Engineer: The residue that stands out on this surface is a glutamate on a helix, with two of the binder's arginines reaching for it. The target is a DUF86 domain-containing protein from Leptospira; DUF marks a domain of unknown function.

The target: MDNKVQYLNQIIEIIDTKVTTFKQNKSRMHTTNYTAEKQVLTRTIEDAIKLAEDIKPVPFSLISDLKALIKQL

The binder is an antibody Fv, a heavy and a light variable domain. The starting design: VH: QVQLVESGPGLVQPSQSLSITCTVSGFGLLLTFIHWVRQSPGKGLEWLGVIFANGNTAYNAAFISRLSITKDNSKSQVFFKMNSLQPNDTAVYYCDRRRYIPGDPDYWGQGTLVTVSA VL: DVLMTQSPLSLPVSLGDQASISCRSSQTLLHSDGNNYLEWYLQKPGQSPKLLIYKGSNRVYGVPDRFSGSGSGTDFTLKISRVEAEDLGVYYCFQTLHTPLTFGGGTKLEIK

In silico complex, binder last:
């Protein structure tokens, strides 16, 4: 049992939900709101990548998918 | 609260196609794997395939010629289609959520019984 | 396909007994990363399977410590130190290293 893994899994679910909603809504957002939300989501995903890099064994497929997700914002 | 619900036809005639929808709630499909498993008295538990977070799939070779798994992330739905059913395909069909990193509980749907008439 | 052989097929016990369930795979489940890709599930009557043990010996969060997994390579064991009524059902091993992923045939834990 590993509290780091539980925390990372919770963050992954938050990212999933927020990015899904962001993608659905971004065509209707004002430019300022879009830019701000994109910056917050990017930082959140980057923080999740850092947490994932500290897991043994390193979950390379998760890290790859999170990096790809940043590119889709 | 995490939930998966399978919705299928119940009864299928021989040689027809099976379509099951797994509707998920409490989590998203963008960073989640969904596995499909069936259970029958004669064969026990059988892994059928998986759809990965990015939409790529892997199938059990025994089913690959007649099985297709797709999803719609925005609808929170995963679609399972299997062609050319026969009576020995009678089973309870499950969808099952998996994470990149195990450690938390898994979640399965309640299963849906599919009967292929003899 | 990797064959997963469980024994016994049926394991009658009294409440409070120790129980031991064996799983043997036809190919090694030990990956070069040092992990054994072997899981244990419990399916209670009328329910979906639930994961108890992953990577051979790690308990899922919330699984009681009376459950322990051991073994490596091709031989694995699940032990229950003091069987409780909620532990009754069918136990399955499952390998996740080789495609297709394959389950064992099950071991029914029941009251004698």
């Amino acid at each position: 049992m590993d509290n780091k893994v539980q925390y990372l899994n919770q963050i992954i679910e938050i990212i999933d939900t927020k990015v899904t909603t962001f993608k659905q809504n971004k065509s209707r957002m004002h430019t300022t709101n879009y830019t701000a939300e994109k910056q917050v989501l990017t930082r959140t995903i980057e923080d999740a990548i850092k947490l994932a890099e500290d897991i043994k064994p390193v979950p390379f497929s998760l890290i790859s998918d999170l990096k790809a997700l940043i590119k889709q914002l | 609260q995490v939930q998966l619900v399978e919705s299928g036809p119940g009864l299928v005639q021989p040689s027809q196609s099976l379509s099951i929808t797994c509707t998920v709630s409490g989590f998203g499909l963008l960073l989640t794997f969904i596995h499909w498993v069936r259970q029958s008295p004669g064969k026990g538990l059988e892994w059928l395939g998986v759809i990965f977070a990015n939409g790529n799939t892997a199938y059990n070779a025994a089913f690959i010629s007649r099985l297709s798994i797709t999803k719609d992330n925005s609808k929170s739905q995963v679609f399972f289609k299997m062609n050319s059913l026969q009576p020995n395909d009678t089973a309870v069909y499950y969808c099952d959520r998996r994470r990149y990193i195990p450690g938390d509980p898994d979640y399965w749907g309640q299963g849906t019984l599919v009967t292929v008439s003899a | 396909d990797v064959l997963m052989t469980q024994s016994p097929l049926s394991l009658p016990v009294s409440l409070g007994d120790q129980a031991s369930i064996s799983c043997r795979s036809s190919q090694t489940l030990l990956h070069s990363d040092g992990n054994n890709y072997l899981e244990w599930y419990l399916q209670k009557p009328g329910q979906s399977p639930k994961l108890l043990i992953y990577k051979g010996s790690n308990r899922v969060y919330g699984v009681p410590d009376r459950f322990s997994g051991s073994g490596s390579g091709t031989d694995f064991t699940l032990k229950i130190s003091r069987v409780e009524a909620e532990d009754l059902g069918v136990y399955y091993c499952f390998q996740t290293l080789h495609t297709p992923l394959t389950f064992g045939g099950g071991t029914k834990l029941e009251i004698k």

How is the interface laid out?

Analyst: First, a caution: every structure and outcome discussed here is computed, and nothing has been measured. Numbers count straight along each chain. Binder residues carry H: or L:, and target residues carry no prefix.

The glutamate is Glu13, modelled in salt bridges with H:Arg97 and H:Arg99. Around it lie two helical stretches of the target. H:Leu30 and H:Leu31, in CDR-H1, pack against Val19, Leu69, Ile12 and Leu66, while their backbones hydrogen-bond to Asp16. In CDR-H3, H:Tyr100 meets Leu62 and Asp65, and H:Ile101 sits among Val5, Ile55, Pro59 and Leu62. The light chain contributes little beyond L:Tyr61, against Met1 and Gln6. This design is the first baseline.

Engineer: Start with those neighbouring leucines. What happens with H:L30M and H:L31M together?

Analyst: H:Leu30 packs on Val19 and Leu69, H:Leu31 on Ile12, Ile15, Asp16, Leu66 and Leu69. The variant is a far poorer predicted binder, and the baseline stands. The prediction finds no dependable docking, so there are no new contacts to read. Methionine is also greasy but more flexible, which may suit this packed site less well; the pair doesn't show which edit matters.

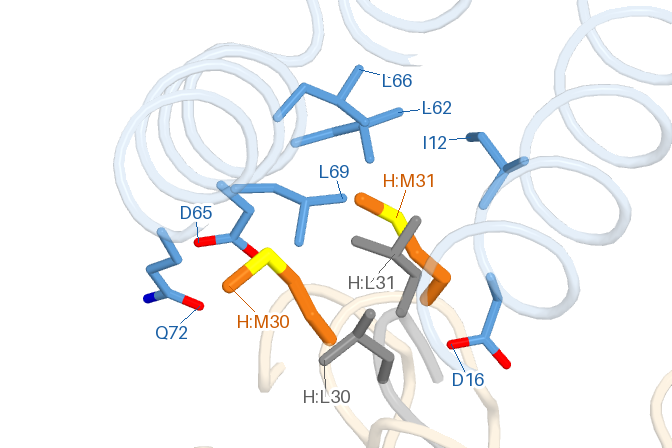
H:L30M and H:L31M near the target's Ile12, Asp16, Leu66 and Leu69, with old side chains gray, new ones orange and target residues blue. Only one of the repeated predictions is pictured each time, with dashes for its possible hydrogen bonds; only those that persist from model to model count as bonds in the text.

Engineer: Next, H:L29G in CDR-H1 with L:D33Y in CDR-L1?

Analyst: Both old residues sit at the margin: H:Leu29 grazes Asp16, and L:Asp33 grazes Pro57. Even so, this is a far poorer predicted binder than the baseline, which is kept. The docking becomes uncertain. Glycine could loosen the loop that carries H:Leu30 and H:Leu31, but the two edits can't be separated.

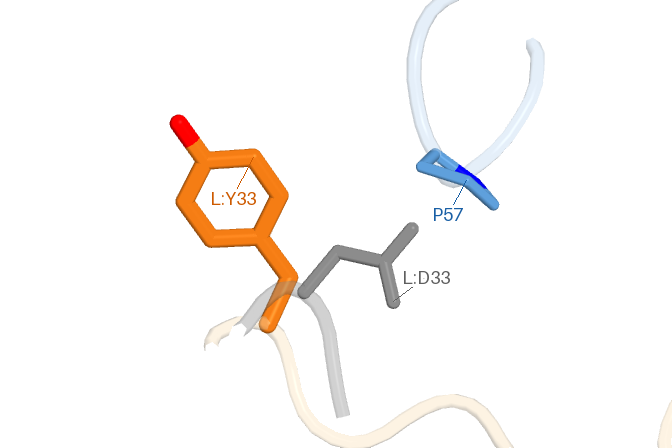
L:D33Y laid onto the earlier design's pose, beside the target's Pro57.

Engineer: Now one of the arginines at Glu13. What does H:R97Y do?

Analyst: H:Arg97, in CDR-H3, forms a salt bridge with Glu13. Replacing it alone gives a far poorer predicted binder, so the arginine stays in the baseline. No reliable placement emerges for the new tyrosine. The likely reason is charge: tyrosine is large and can hydrogen-bond, but it has no positive charge to offer a glutamate.

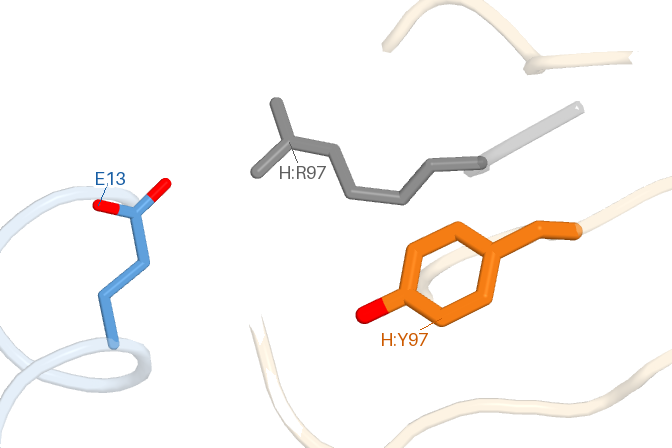
H:R97Y facing the target's Glu13.

Engineer: And the other arginine, with H:R99G?

Analyst: H:Arg99 packs on Asn9 and Glu13 and also forms a salt bridge with Glu13. As a single edit, H:R99G is a far poorer predicted binder; the baseline is unchanged. Again the complex has no trustworthy pose. Glycine removes both the charge and the whole side chain, which probably leaves Glu13 less well answered.

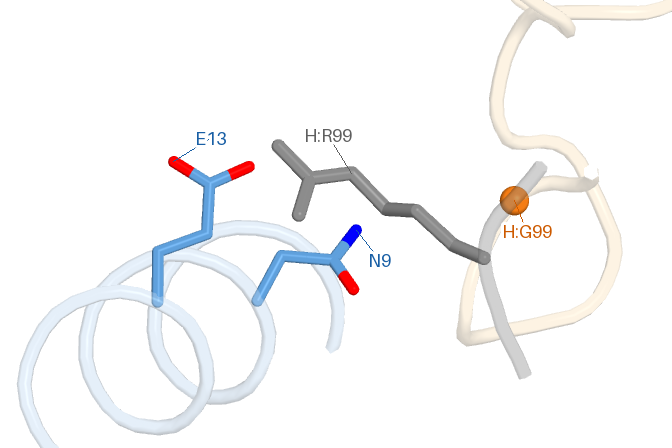
H:R99G beside the target's Asn9 and Glu13.

Engineer: What about H:G28N in CDR-H1, paired with L:Y61F in CDR-L2?

Analyst: H:Gly28 lies at the edge of Asp16, while L:Tyr61 packs on Met1 and Gln6. Compared with the baseline, the pair is a far poorer predicted binder and isn't adopted. Its docking can't be read with confidence. L:Y61F only removes a hydroxyl, whereas H:G28N adds a side chain to a tight loop, so crowding there is possible, though unproven.

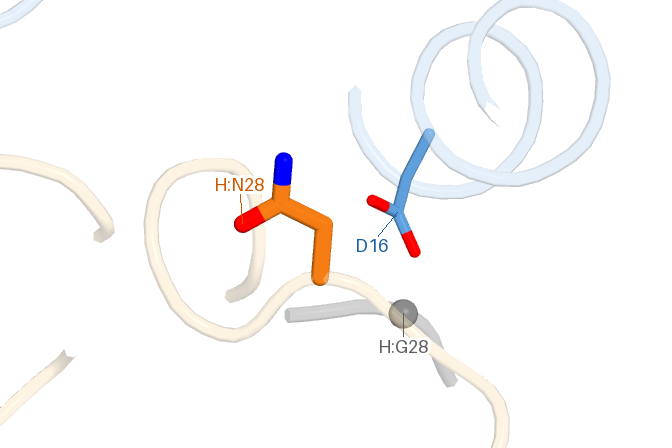
H:G28N near the target's Asp16.

Engineer: Back to CDR-H3. How do H:R99T and H:Y100I fare together?

Analyst: H:Arg99 holds Glu13 as before. H:Tyr100 packs on Ser61, Leu62 and Asp65 and hydrogen-bonds to Asp65. The double variant is a far poorer predicted binder, leaving the baseline in place. The modelled complex is too uncertain to give contacts. Threonine lacks arginine's charge and isoleucine can't make tyrosine's hydrogen bond; either loss could contribute.

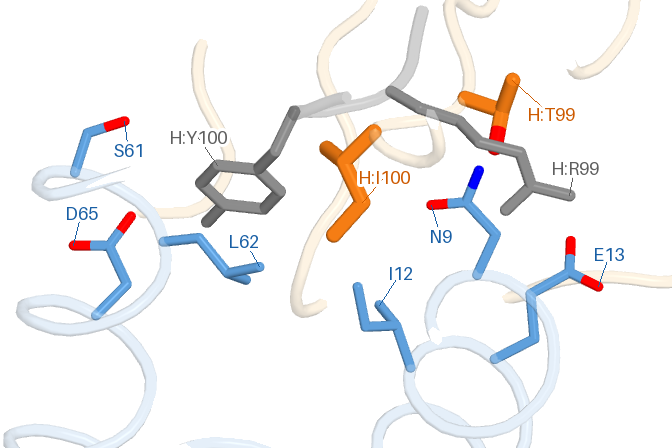
H:R99T and H:Y100I laid onto the earlier design's pose, with the target's Asn9, Glu13, Leu62 and Asp65.

Engineer: Further along the same loop, consider H:I101W with H:D104N.

Analyst: H:Ile101 packs on Val5, Ile55, Pro59 and Leu62, with a backbone hydrogen bond to Asn9. H:Asp104 also hydrogen-bonds to Asn9. This variant is a better predicted binder, and both edits enter the baseline. H:Trp101 now covers Leu8, Asn9 and Ile12 as well as the earlier four residues, and H:Asn104 keeps its bond to Asn9. Some packing is lost at Ser61 and Gln6. The broad aromatic ring probably fills this greasy patch better, although H:D104N may share the credit.

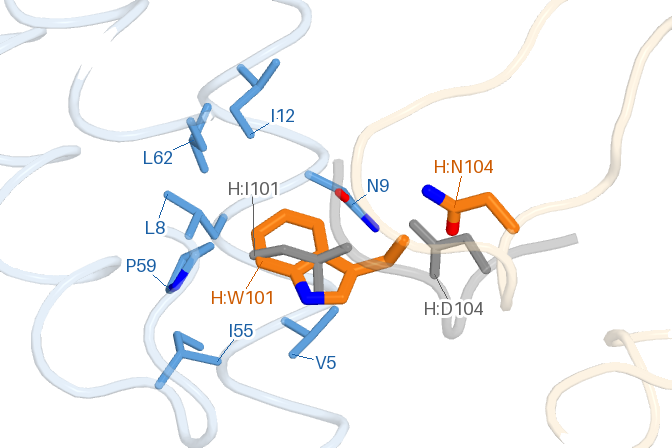
H:I101W and H:D104N among the target's Val5, Leu8, Asn9, Ile12, Pro59 and Leu62.

Engineer: With those two edits in, what about H:L30Q and L:D33T?

Analyst: In this baseline H:Leu30 packs on Val19, Thr20 and Leu69, and its backbone still bonds to Asp16. L:Asp33 has no lasting contact. The pair is a far poorer predicted binder, so neither edit is kept. No convincing pose comes back. Glutamine's polar end is a plausible misfit beside Val19 and Leu69, but the variant doesn't isolate it.

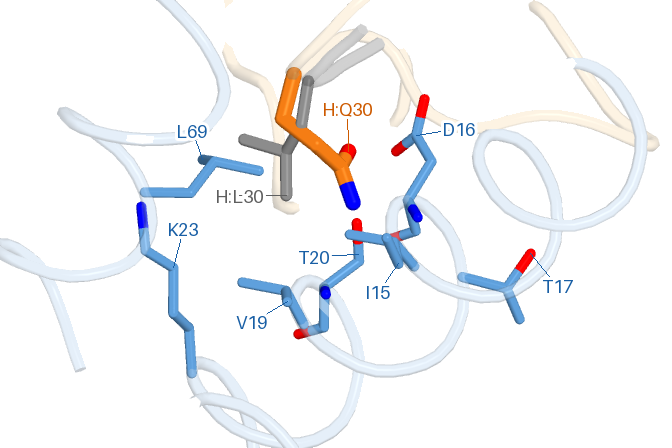
H:L30Q laid onto the earlier design's pose, near the target's Asp16, Val19, Thr20 and Leu69.

Engineer: Try the same position with a shorter polar residue: H:L30N, alongside H:G26I.

Analyst: H:Leu30 has the contacts just described, and H:Gly26 only skirts Glu13. Once more the result is a far poorer predicted binder, and the baseline holds. Where the binder would sit is unclear. Asparagine is both smaller and more polar than leucine, a poor match for a greasy surface, while H:G26I puts bulk where there was none. The blame can't be divided.

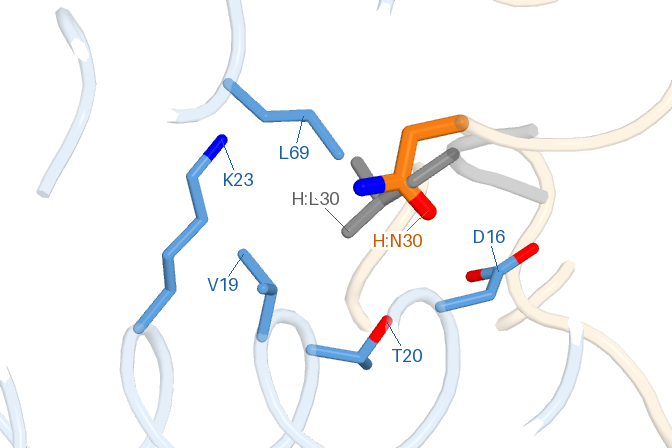
H:L30N laid onto the earlier design's pose, near the target's Asp16, Val19, Thr20 and Leu69.

Engineer: Now H:L29K and H:Y100W. A lysine near Asp16 sounds attractive on charge alone.

Analyst: H:Leu29 merely grazes Asp16. H:Tyr100 packs on Leu62 and hydrogen-bonds to Asp65. Despite that charge argument, the variant is a far poorer predicted binder than the baseline, which carries on. The prediction doesn't commit to a docked arrangement. Tryptophan keeps an aromatic surface but loses tyrosine's hydroxyl, a possible cost at Asp65; the lysine's effect remains unknown.

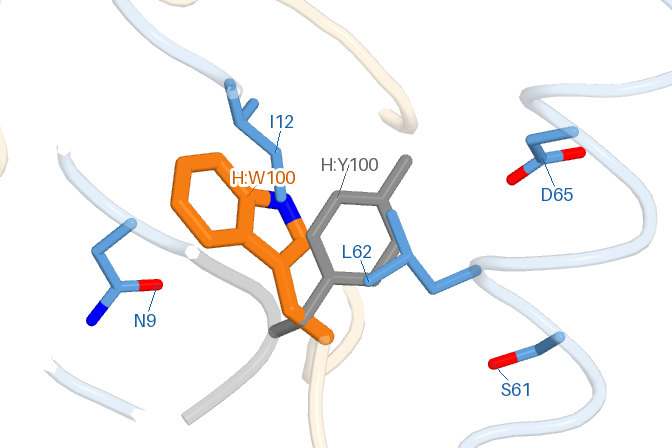
H:Y100W near the target's Ser61, Leu62 and Asp65.

Engineer: What about H:G28H with H:R99S?

Analyst: H:Gly28 touches Asp16 only lightly, while H:Arg99 is now modelled in salt bridges with both Glu13 and Asp16. The outcome is a far poorer predicted binder, so the baseline keeps its glycine and arginine. No new interface can be described reliably. Serine is short and uncharged, leaving two acids without that partner, which fits the result of H:R99G. Any part played by histidine is hidden.

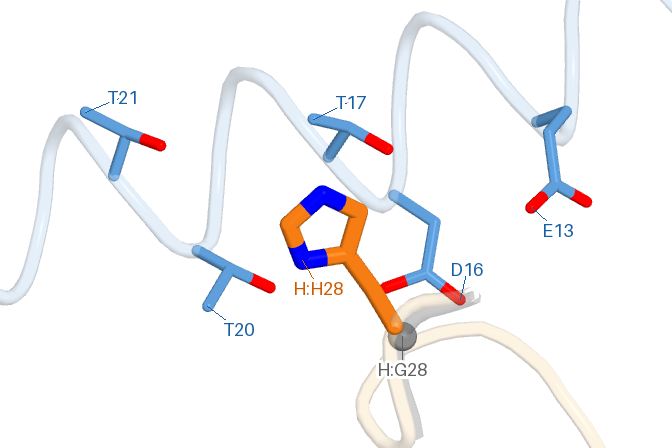
H:G28H laid onto the earlier design's pose, near the target's Glu13, Asp16, Thr17 and Thr20.

Engineer: Return to H:Leu30, this time with an aromatic: H:L30Y alone.

Analyst: The leucine packs on Val19, Thr20 and Leu69, with its backbone bonded to Asp16. H:L30Y is a better predicted binder and joins the baseline. H:Tyr30 retains all of those contacts and adds packing on Lys23. Because nothing else changes, the gain belongs to this edit; the larger side chain probably covers more of the helix surface.

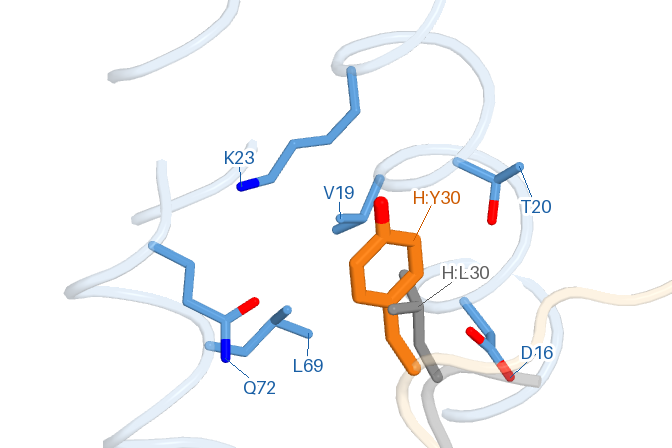
H:L30Y against the target's Asp16, Val19, Thr20, Lys23 and Leu69.

Engineer: On the light chain, does L:Y54L matter?

Analyst: L:Tyr54 is a framework residue that just reaches Met1. With leucine there, the variant is about as good a predicted binder as the baseline, and the edit isn't carried forward. L:Leu54 has no lasting target contact, while H:Arg99 gains some packing on Glu13. The simplest inference is that this position sits too far out to count for much.

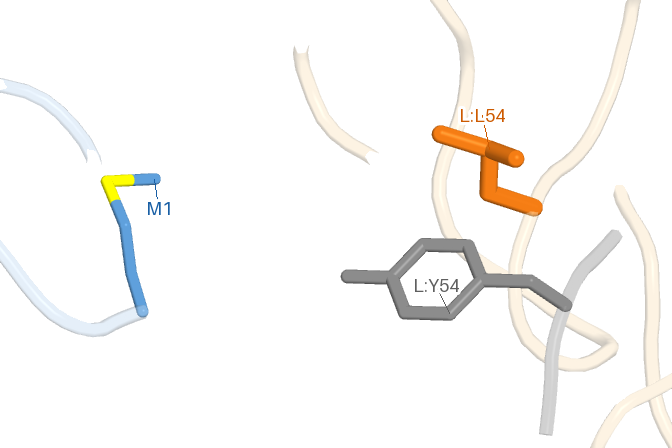
L:Y54L near the target's Met1.

Engineer: Then H:W101M, together with H:N54D in CDR-H2?

Analyst: H:Trp101 packs on Val5, Leu8, Asn9, Pro59 and Leu62; H:Asn54 lies at the fringe of Asp65. The pair is a poorer predicted binder, so the tryptophan remains in the baseline. H:Met101 keeps Val5, Asn9 and Pro59 and gains a backbone hydrogen bond to Asn9, but loses Leu8 and Leu62. H:Asp54 places a negative charge close to Asp65. Lost aromatic coverage and like-charge repulsion are both plausible causes, and they arrive together.

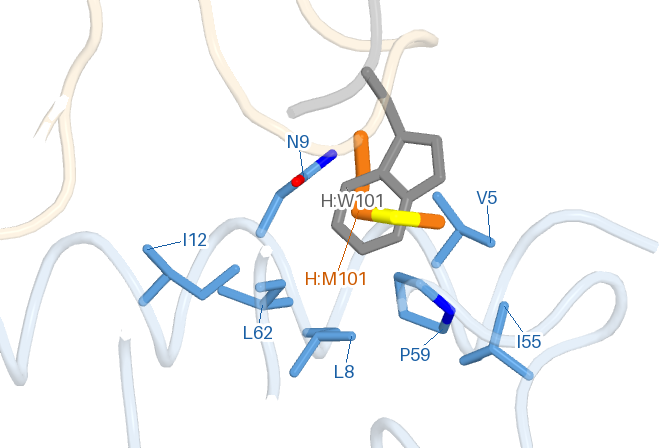
H:W101M among the target's Val5, Leu8, Asn9, Pro59 and Leu62.

Engineer: Two positions with little contact: H:F52E in CDR-H2 and H:G103Q in CDR-H3?

Analyst: H:Phe52 has no lasting target contact, and H:Gly103 only brushes Met1. Together the edits make a better predicted binder, and both pass into the baseline. H:Glu52 still touches nothing consistently, while H:Gln103 lightly meets Asp2 and Val5. Those slight contacts don't really explain the improvement, and the pair can't say which edit brings it.

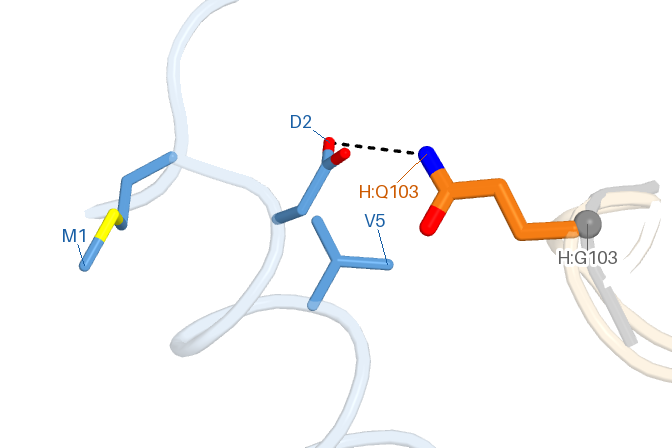
H:G103Q near the target's Met1, Asp2 and Val5.

Engineer: From there, what do H:Y30I and H:E52Q do?

Analyst: H:Tyr30 packs on Val19, Thr20, Lys23 and Leu69; H:Glu52 has no steady contact. The variant is a far poorer predicted binder, and the baseline retains both residues. Here the docking can still be read. H:Ile30 keeps its backbone bond to Asp16 and its packing on Val19 and Leu69, but gives up Thr20 and Lys23. Isoleucine's smaller reach is a likely factor, yet several contacts shift to Ile12 and Asp16, and the map doesn't explain so large a drop.

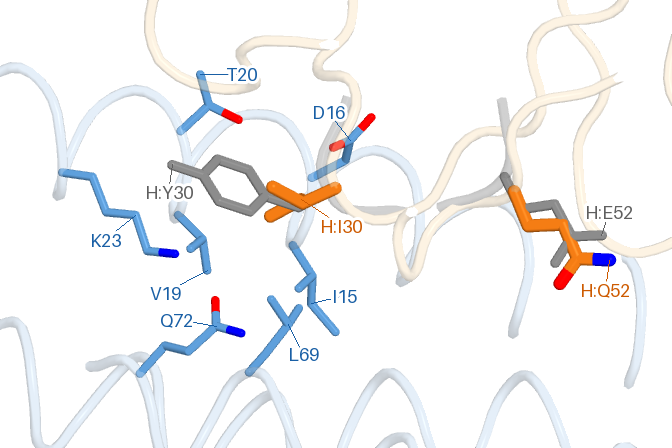
H:Y30I and H:E52Q, with the target's Asp16, Val19, Thr20, Lys23 and Leu69.

Engineer: What if two acids go in, H:L29D and H:N54D?

Analyst: H:Leu29 now makes a backbone hydrogen bond to Asp16, and H:Asn54 still skims Asp65. The double variant is a far poorer predicted binder, so the baseline doesn't change. The modelled docking falls apart into uncertainty. Both edits bring negative charge towards a target aspartate, so repulsion is a reasonable inference, with no way to weigh one against the other.

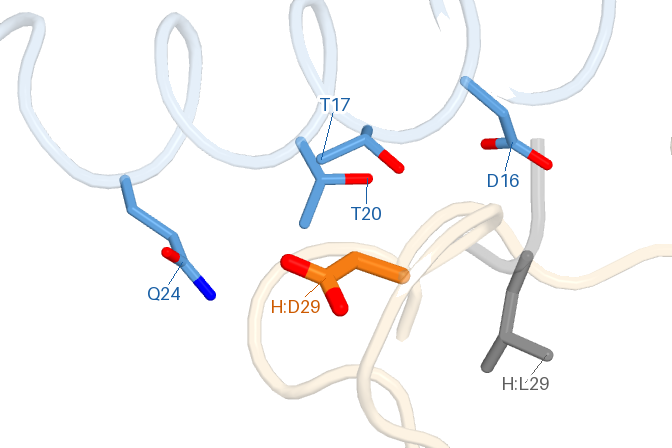
H:L29D laid onto the earlier design's pose, near the target's Asp16, Thr17, Thr20 and Gln24.

Engineer: And H:L31M with L:Y61N?

Analyst: H:Leu31 packs on Ile12, Ile15, Asp16, Leu66 and Leu69, and L:Tyr61 no longer has a steady contact. The variant is roughly level with the baseline as a predicted binder, and the edits aren't adopted. H:Met31 loses only Ile15, and L:Asn61 lightly meets Gln6. The salt bridge from H:Arg97 to Glu13 also disappears from the model, without a visible penalty. Methionine is greasy enough to fill much the same space, which may be why little changes.

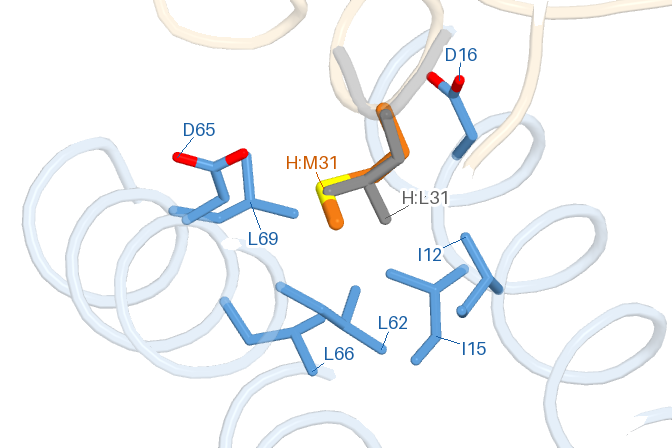
H:L31M among the target's Ile12, Ile15, Asp16, Leu66 and Leu69.

Engineer: So which design is the overall best?

Analyst: The one carrying H:L30Y, H:F52E, H:I101W, H:G103Q and H:D104N. It is a far better predicted binder than the starting design, and its modelled interface is confident.

The final design: VH: QVQLVESGPGLVQPSQSLSITCTVSGFGLYLTFIHWVRQSPGKGLEWLGVIEANGNTAYNAAFISRLSITKDNSKSQVFFKMNSLQPNDTAVYYCDRRRYWPQNPDYWGQGTLVTVSA VL: DVLMTQSPLSLPVSLGDQASISCRSSQTLLHSDGNNYLEWYLQKPGQSPKLLIYKGSNRVYGVPDRFSGSGSGTDFTLKISRVEAEDLGVYYCFQTLHTPLTFGGGTKLEIK

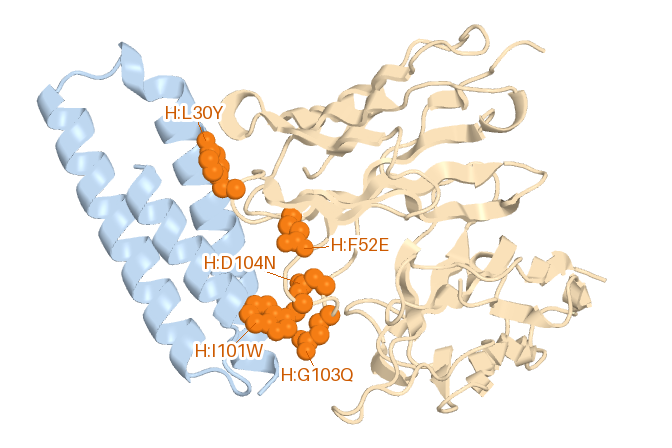
The whole final complex, target pale blue and binder pale orange, with the side chains that differ from the start as orange spheres.

Engineer: What does this target want from a binder?

Analyst: The predictions favor positive charge at Glu13. H:Arg97 and H:Arg99 each fail badly when replaced singly by an uncharged residue, although the modelled H:Arg97 salt bridge can vanish without a clear cost while the arginine remains.

They favor a large aromatic at H:30, against Val19, Thr20, Lys23 and Leu69. Tyrosine beats leucine there in a clean comparison; methionine, glutamine, asparagine and isoleucine all do badly, but always beside another edit. H:31 wants a greasy side chain, with leucine and perhaps methionine acceptable.

At H:101, tryptophan looks best for the patch formed by Val5, Leu8, Pro59 and Leu62, though its edits never come alone. H:Tyr100 is worth keeping for Leu62 and Asp65, with the same doubt.

What to avoid is added negative charge near Asp16 or Asp65, and casual changes at H:26, H:28 and H:29, where every variant tried is far poorer, if always in combination. The light chain offers less leverage: L:Y54L changes almost nothing. The benefit of H:F52E with H:G103Q is best treated as a prediction still lacking an explanation.